Designing a minibinder for a Bacillaceae CBS domain-containing protein

The target is a CBS domain-containing protein from Bacillaceae, with the sequence: MEIKIRDIMTHNVECCEPTASITELAKKMRDSNVGSIPICENGTLQGIVSDRDIVTRCLAENQMDAKASDIMSADIVSGHPDMSAEEAGQLMAEHQIRRLPILENERIAGIVALGDLSIEKDTDEKAGEALSEISKSA

The starting minibinder is: SDARRRERAARRRRAEAVLDRIEGERERWSPAELFRYLLEEFANDPDGDLDILEVFLLWEERQRQ

The predicted pose of the binder on its target:
Amino acid sequence: MEIKIRDIMTHNVECCEPTASITELAKKMRDSNVGSIPICENGTLQGIVSDRDIVTRCLAENQMDAKASDIMSADIVSGHPDMSAEEAGQLMAEHQIRRLPILENERIAGIVALGDLSIEKDTDEKAGEALSEISKSA
Amino acid sequence: SDARRRERAARRRRAEAVLDRIEGERERWSPAELFRYLLEEFANDPDGDLDILEVFLLWEERQRQ
């Protein structure tokens, strides 16, 4: 039986608003132990901010007053709930991401981390490949 | 959740050690100077960006006290 993302995704997605400050984003990453935060407005995914975005953008541009909307990546890679865990792992490896937002009807429905894929028996090989590709590029 | 708690605690301890050391190196730091120093300090750590953010947050907390 093929495992679908809707069955393993986290349904309570911790998002920040586009107006979130750098400090607010950093605190959310610290408190949730995650390297990226989805930026949402009224349930609609607007972008993703990573820990690297904060570090590089704040340092390179000396913009400690920036908001999430100023630094987020608007080129969003997302999945859908009917996607298989294997397909999600391949997508994450291709785009070198560790967390994949899941959209349904253009609204955020969940999020999947690589660790969620590695727990499932049928997805261990794909999760391992994704982690290897991400580690090479980092 | 216990593994995540231990990981977060370890990151906090590393950040505290870094701050204790740098407070002895300079009397004051701007945010830009701090981030530049931390990028070099964690240059060889693939997960170093979260450590950098932890140091920054602790540094900000100490400035308020």

All structures and effects here come from comparing computed models, and none has been measured.

1. Q: I'm tempted to drop A32M from the panel. Would that mean missing a better predicted binder? A: No, predicted binding declines sharply, and the starting design remains the incumbent. A32, in the binder's second helix, only grazes target L59 and N62. With methionine there, the complex cannot be modelled reliably. A long side chain may not fit so close to the target.

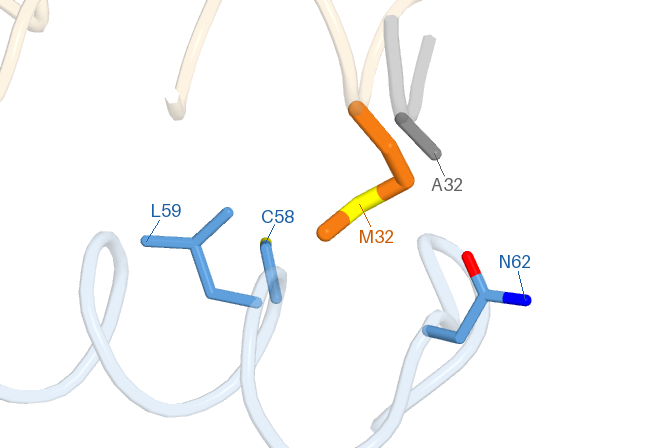
A32M near target C58, L59 and N62, with the old side chain in gray, the new one in orange and target residues in blue. The close-ups each come from a single predicted structure, whose polar contacts are dashed; a bond that most other predictions lack is treated as absent in the text.

2. Q: Does L50P together with E54A hurt predicted binding? A: Yes, it does. In the binder's third helix, L50 rests against target V34 and D51, and E54 against target R30. The variant's placement is uncertain. Proline can distort a helix, and alanine removes a negative charge beside an arginine, so either substitution could be responsible.

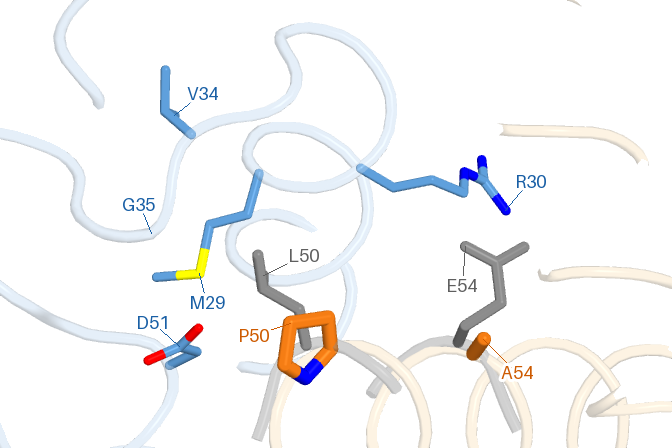
L50P and E54A with target M29, R30, V34, G35 and D51.

3. Q: Would you kindly tell me whether L57F is predicted to improve on the incumbent? A: No, it is a large step backward. L57, in the binder's third helix, lies against target A26, K27 and R30, and no dependable arrangement emerges with phenylalanine. Both residues are hydrophobic, so the trouble is probably the ring's size or shape.

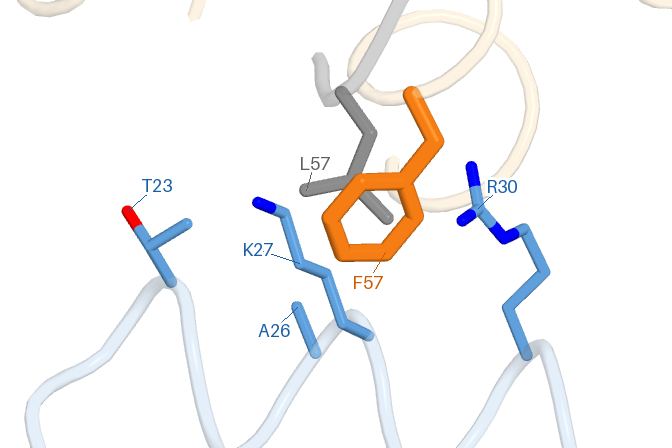
L57F with target T23, A26, K27 and R30.

4. Q: Does E60H compromise binding relative to the incumbent? A: Yes, it is predicted to. E60, late in the binder's third helix, just brushes target T23, and the histidine variant has no clear docking position. So faint a contact does little to explain the loss.

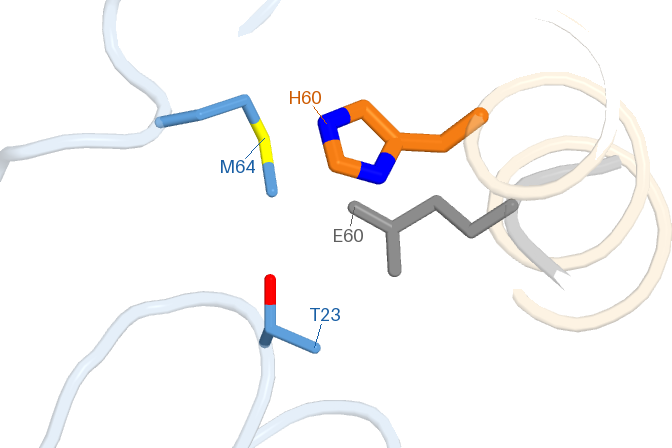
E60H near target T23 and M64.

5. Q: Is R8D predicted to strengthen or weaken binding? A: It is predicted to weaken it greatly. R8, in the binder's first helix, forms a salt bridge with target D31 but also sits near the positive charge of target R30. The aspartate variant cannot be placed with confidence. A plausible cause is repulsion between the new negative charge and target D31.

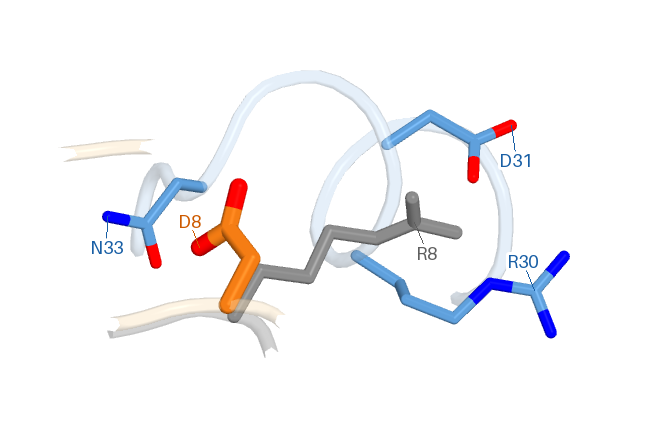
R8D, laid onto the earlier design's pose, with target R30, D31 and N33.

6. Q: Does R8M retain, exceed or fall short of the incumbent's predicted binding? A: It exceeds it and becomes the incumbent. Methionine gives up the salt bridge and instead nestles against target D31 and N33. Elsewhere, binder R4, R36 and E60 gain contact with target N33, L59 and T23, respectively. The salt bridge is evidently dispensable, and a neutral, flexible chain may suit this spot because neither target R30 nor D31 repels it.

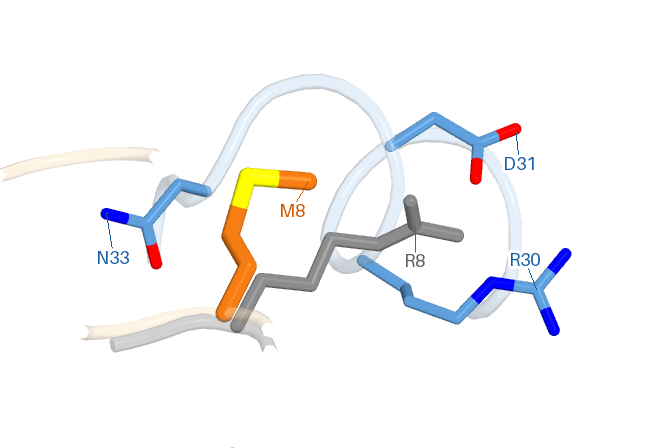
R8M with target R30, D31 and N33.

7. Q: Suppose I leave out L50F. Would I miss a better predicted binder? A: No, predicted binding declines. Binder L50 touches target V34, while phenylalanine also reaches target M29 and N33 and comes with a backbone hydrogen bond to target D51. However, binder E7 loses its hydrogen bond to target N33, and binder M8 loses contact with target D31. The ring may gain its contacts by displacing the first helix.

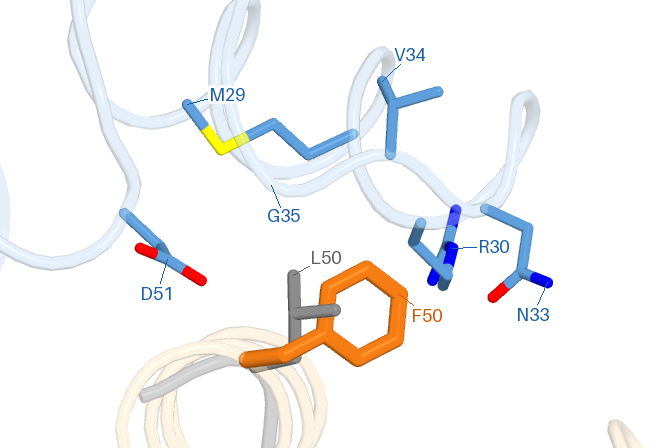
L50F with target M29, R30, N33, V34, G35 and D51.

8. Q: Does D49N hurt predicted binding? A: No, it helps, and this variant, which keeps R8M, becomes the incumbent. D49, early in the binder's third helix, touches target D51 and R52, putting two acidic side chains close together. Asparagine sits against target D51 and V55, and binder E61 gains a salt bridge with target R30. The benefit probably comes from removing repulsion while keeping a compact side chain.

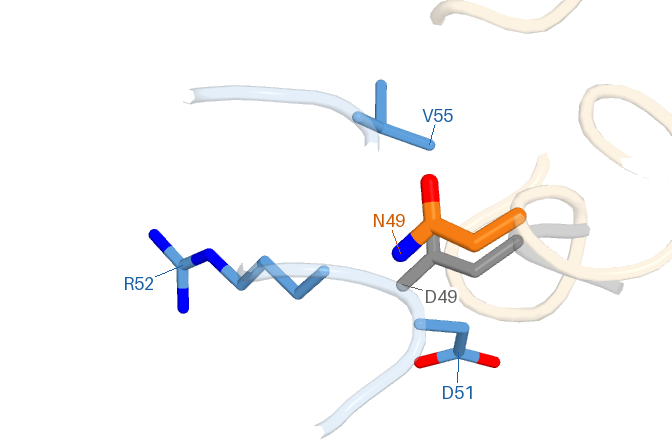
D49N with target D51, R52 and V55.

9. Q: Is R4I with E40R predicted to be an improvement? A: No, it is roughly equal, and neither substitution is kept. R4, in the binder's first helix, skims target S32 and N33, while isoleucine makes firmer contact with N33. Position 40, in the second helix, has no lasting contact with either side chain. Both may be tolerant positions, although opposing effects could cancel.

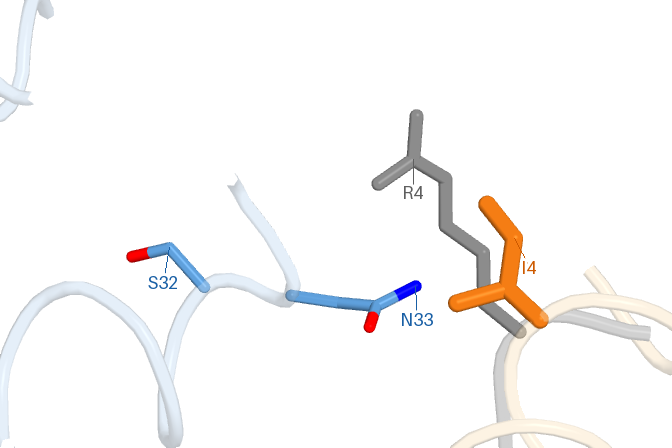
R4I beside target S32 and N33.

10. Q: Does E60R compromise binding relative to the incumbent? A: Yes, the prediction is for weaker binding. Binder E60 now touches and hydrogen-bonds to target T23. Arginine does both too, and binder F35 gains contact with target L59. These contacts do not explain the decline, though the reversed charge might.

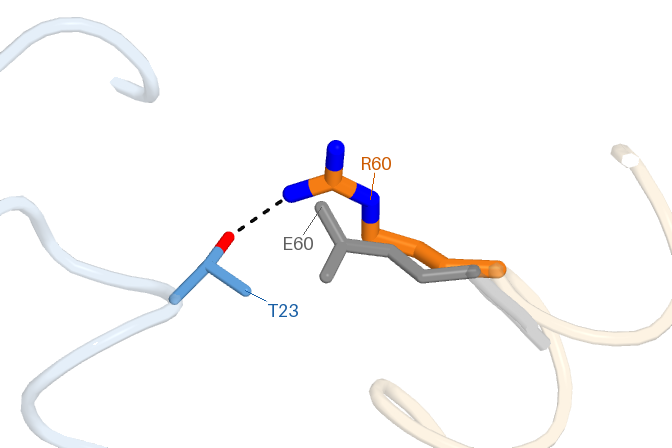
E60R beside target T23.

11. Q: Is M8F predicted to strengthen or weaken binding? A: It is predicted to weaken it substantially. Methionine and phenylalanine at binder position 8 both lie against target N33, so the contacts leave the loss unexplained. A rigid ring may adapt less well than a flexible chain to this polar surface.

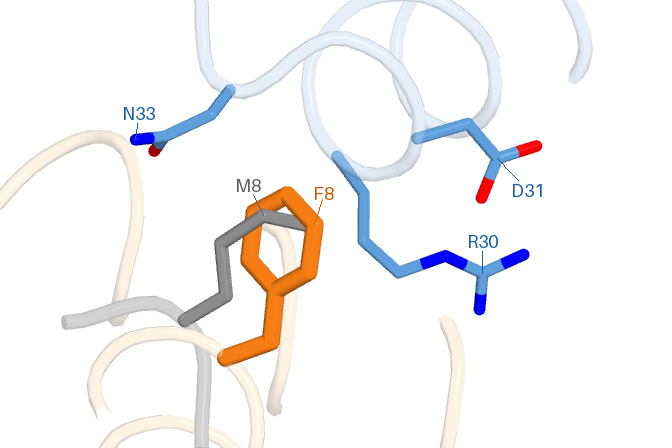
M8F with target R30, D31 and N33.

12. Q: Does E60G retain, exceed or fall short of the incumbent's predicted binding? A: It falls short. Glycine loses the hydrogen bond and the contact with target T23, while binder F35 shifts from target C58 to L59. Glycine may also loosen the helix. Since histidine and arginine also fare worse, glutamate's negative charge may matter more than the hydrogen bond alone.

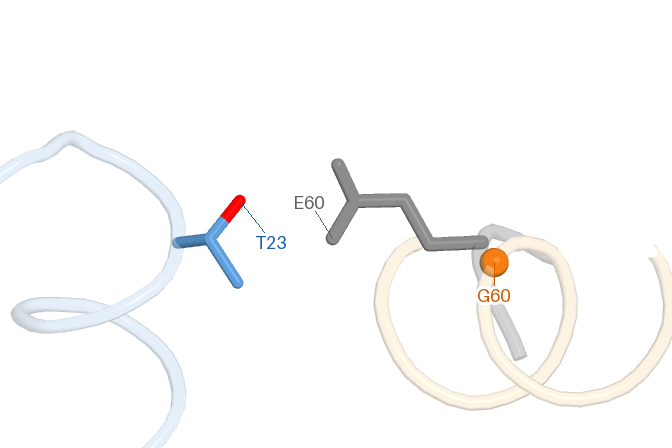
E60G beside target T23.

13. Q: If I drop F35Y with D47Q from the panel, would I miss a better predicted binder? A: Yes, predicted binding improves, and both substitutions join R8M and D49N in the incumbent. F35, in the binder's second helix, contacts target C58 and M64, whereas tyrosine lies across target V55, L59 and A60. Binder A32 gains a backbone-to-backbone hydrogen bond with target L59 and contact with target A60. Binder P31 also meets target L59, while binder L39 leaves it. In the binder's loop, D47Q trades a salt bridge with target R98 for a glancing contact. A better-seated second helix could explain the gain, but neither substitution is tested alone.

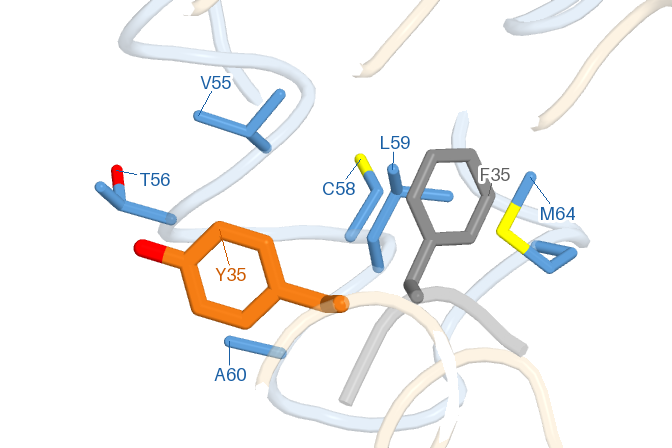
F35Y with target V55, T56, C58, L59, A60 and M64.

14. Q: Does N49F hurt predicted binding? A: Yes, severely. Phenylalanine keeps asparagine's contacts with target D51 and V55 and adds target R52. Binder R4 gains a hydrogen bond to the backbone of target S32, but binder A32 loses contact with target A60. A bulky nonpolar ring probably fits poorly beside these charged residues and may nudge the binder out of position.

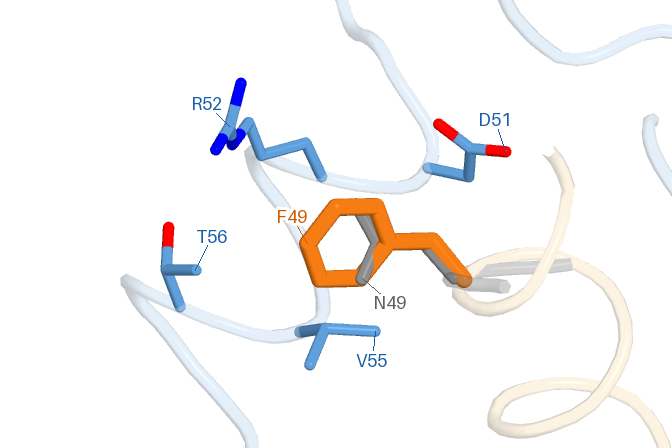
N49F with target D51, R52, V55 and T56.

15. Q: Could you tell me whether I52V with E54M is predicted to improve on the incumbent? A: No, it is a major step backward. In the binder's third helix, I52 leans on target V55 and E54 on target R30. The variant yields no trustworthy model of the complex. Valine shortens a hydrophobic side chain and methionine removes a charge, and this variant cannot separate their effects.

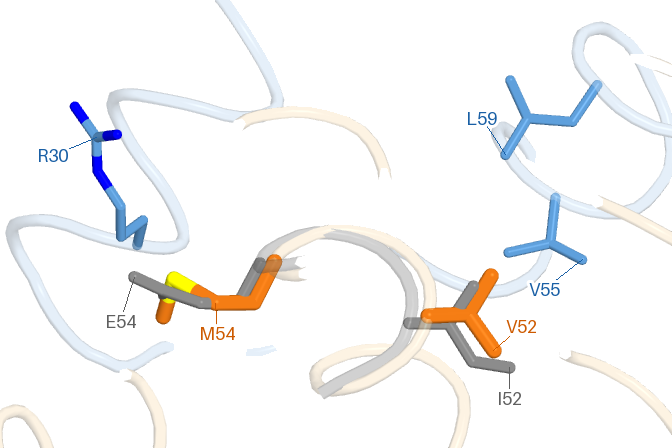
I52V and E54M with target R30, V55 and L59.

16. Q: Does M8Q with R26H compromise predicted binding? A: No, it about matches the incumbent, which stays in place. Binder M8 touches target D31 and N33. Glutamine keeps the N33 contact and hydrogen-bonds to the backbone of target R30 and D31. Binder loop position 26 makes no persistent contact before or after, and binder S30 gains a hydrogen bond to target N62. Position 8 may need a neutral, flexible chain more than a hydrophobic one, though the pairing leaves this uncertain.

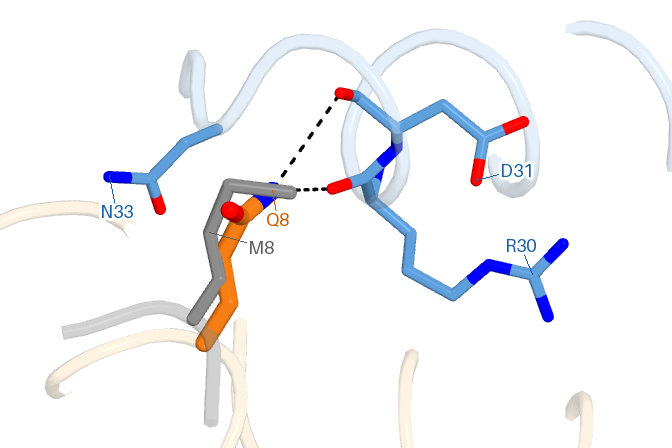
M8Q with target R30, D31 and N33.

17. Q: Is L34I with N49F predicted to strengthen or weaken binding? A: It is predicted to weaken it greatly. L34, in the binder's second helix, has no regular contact with the target, while binder N49 touches target D51 and V55. The variant's binding position is unresolved. N49F alone already causes a large predicted loss, and L34I does not rescue it.

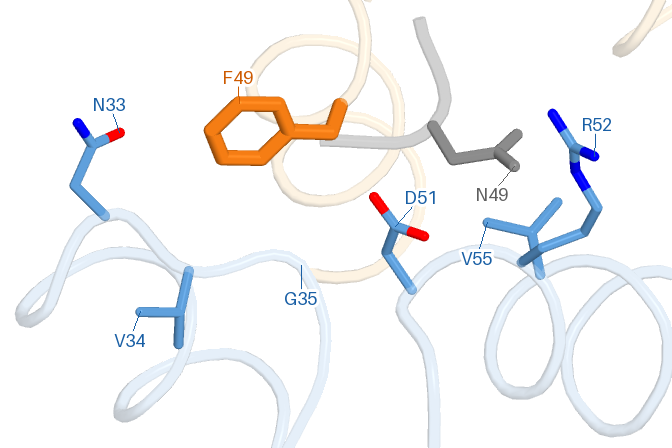
N49F with target N33, V34, G35, D51, R52 and V55.

18. Q: Does E54M alone retain, exceed or fall short of the incumbent's predicted binding? A: It falls short. Methionine still rests on target R30, and binder P31 gains contact with target N62. Glutamate's charge probably complements the arginine even without a salt bridge. The loss is smaller than in variant 15, suggesting that I52V adds a penalty there.

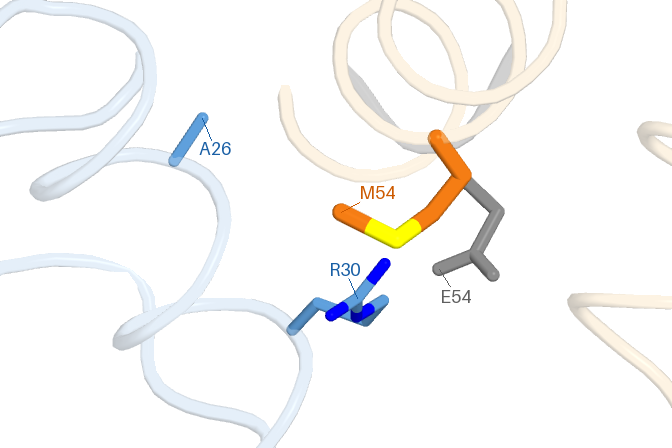
E54M with target A26 and R30.

The best design carries R8M, F35Y, D47Q and D49N. It has a confidently modelled interface and is predicted to bind far better than the start. Its sequence is: SDARRREMAARRRRAEAVLDRIEGERERWSPAELYRYLLEEFANDPQGNLDILEVFLLWEERQRQ

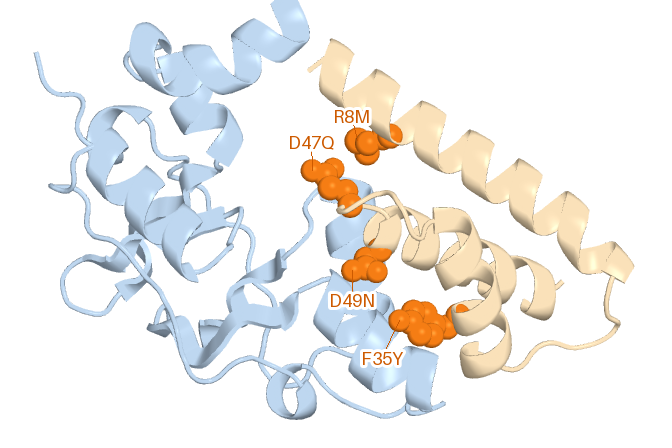
The final complex, with the target in pale blue, the binder in pale orange and side chains that differ from the start as orange spheres.

The predictions favor an aliphatic core on the binder's third helix: L50 against target V34, G35 and D51, I52 against V55, L53 against A26, D51, I54 and V55, and L57 against A26, K27 and R30. Binder F56 and the second helix's P31, A32 and Y35 cover the patch formed by target V55, L59, A60 and M64. A small residue is preferred at binder position 32, and tyrosine at 35 is supported only in combination with glutamine at 47.

Around this core, the models favor a neutral, flexible chain at binder position 8 beside target D31 and N33, where binder E7 and R11 hydrogen-bond to N33. They also favor a compact, neutral amide at 49 beside target D51, and glutamates at 54 and 60 facing target R30 and T23. They argue against aspartate at 8 or 49, methionine at 32, and phenylalanine at 8, 49, 50 or 57, even where the ring adds contacts.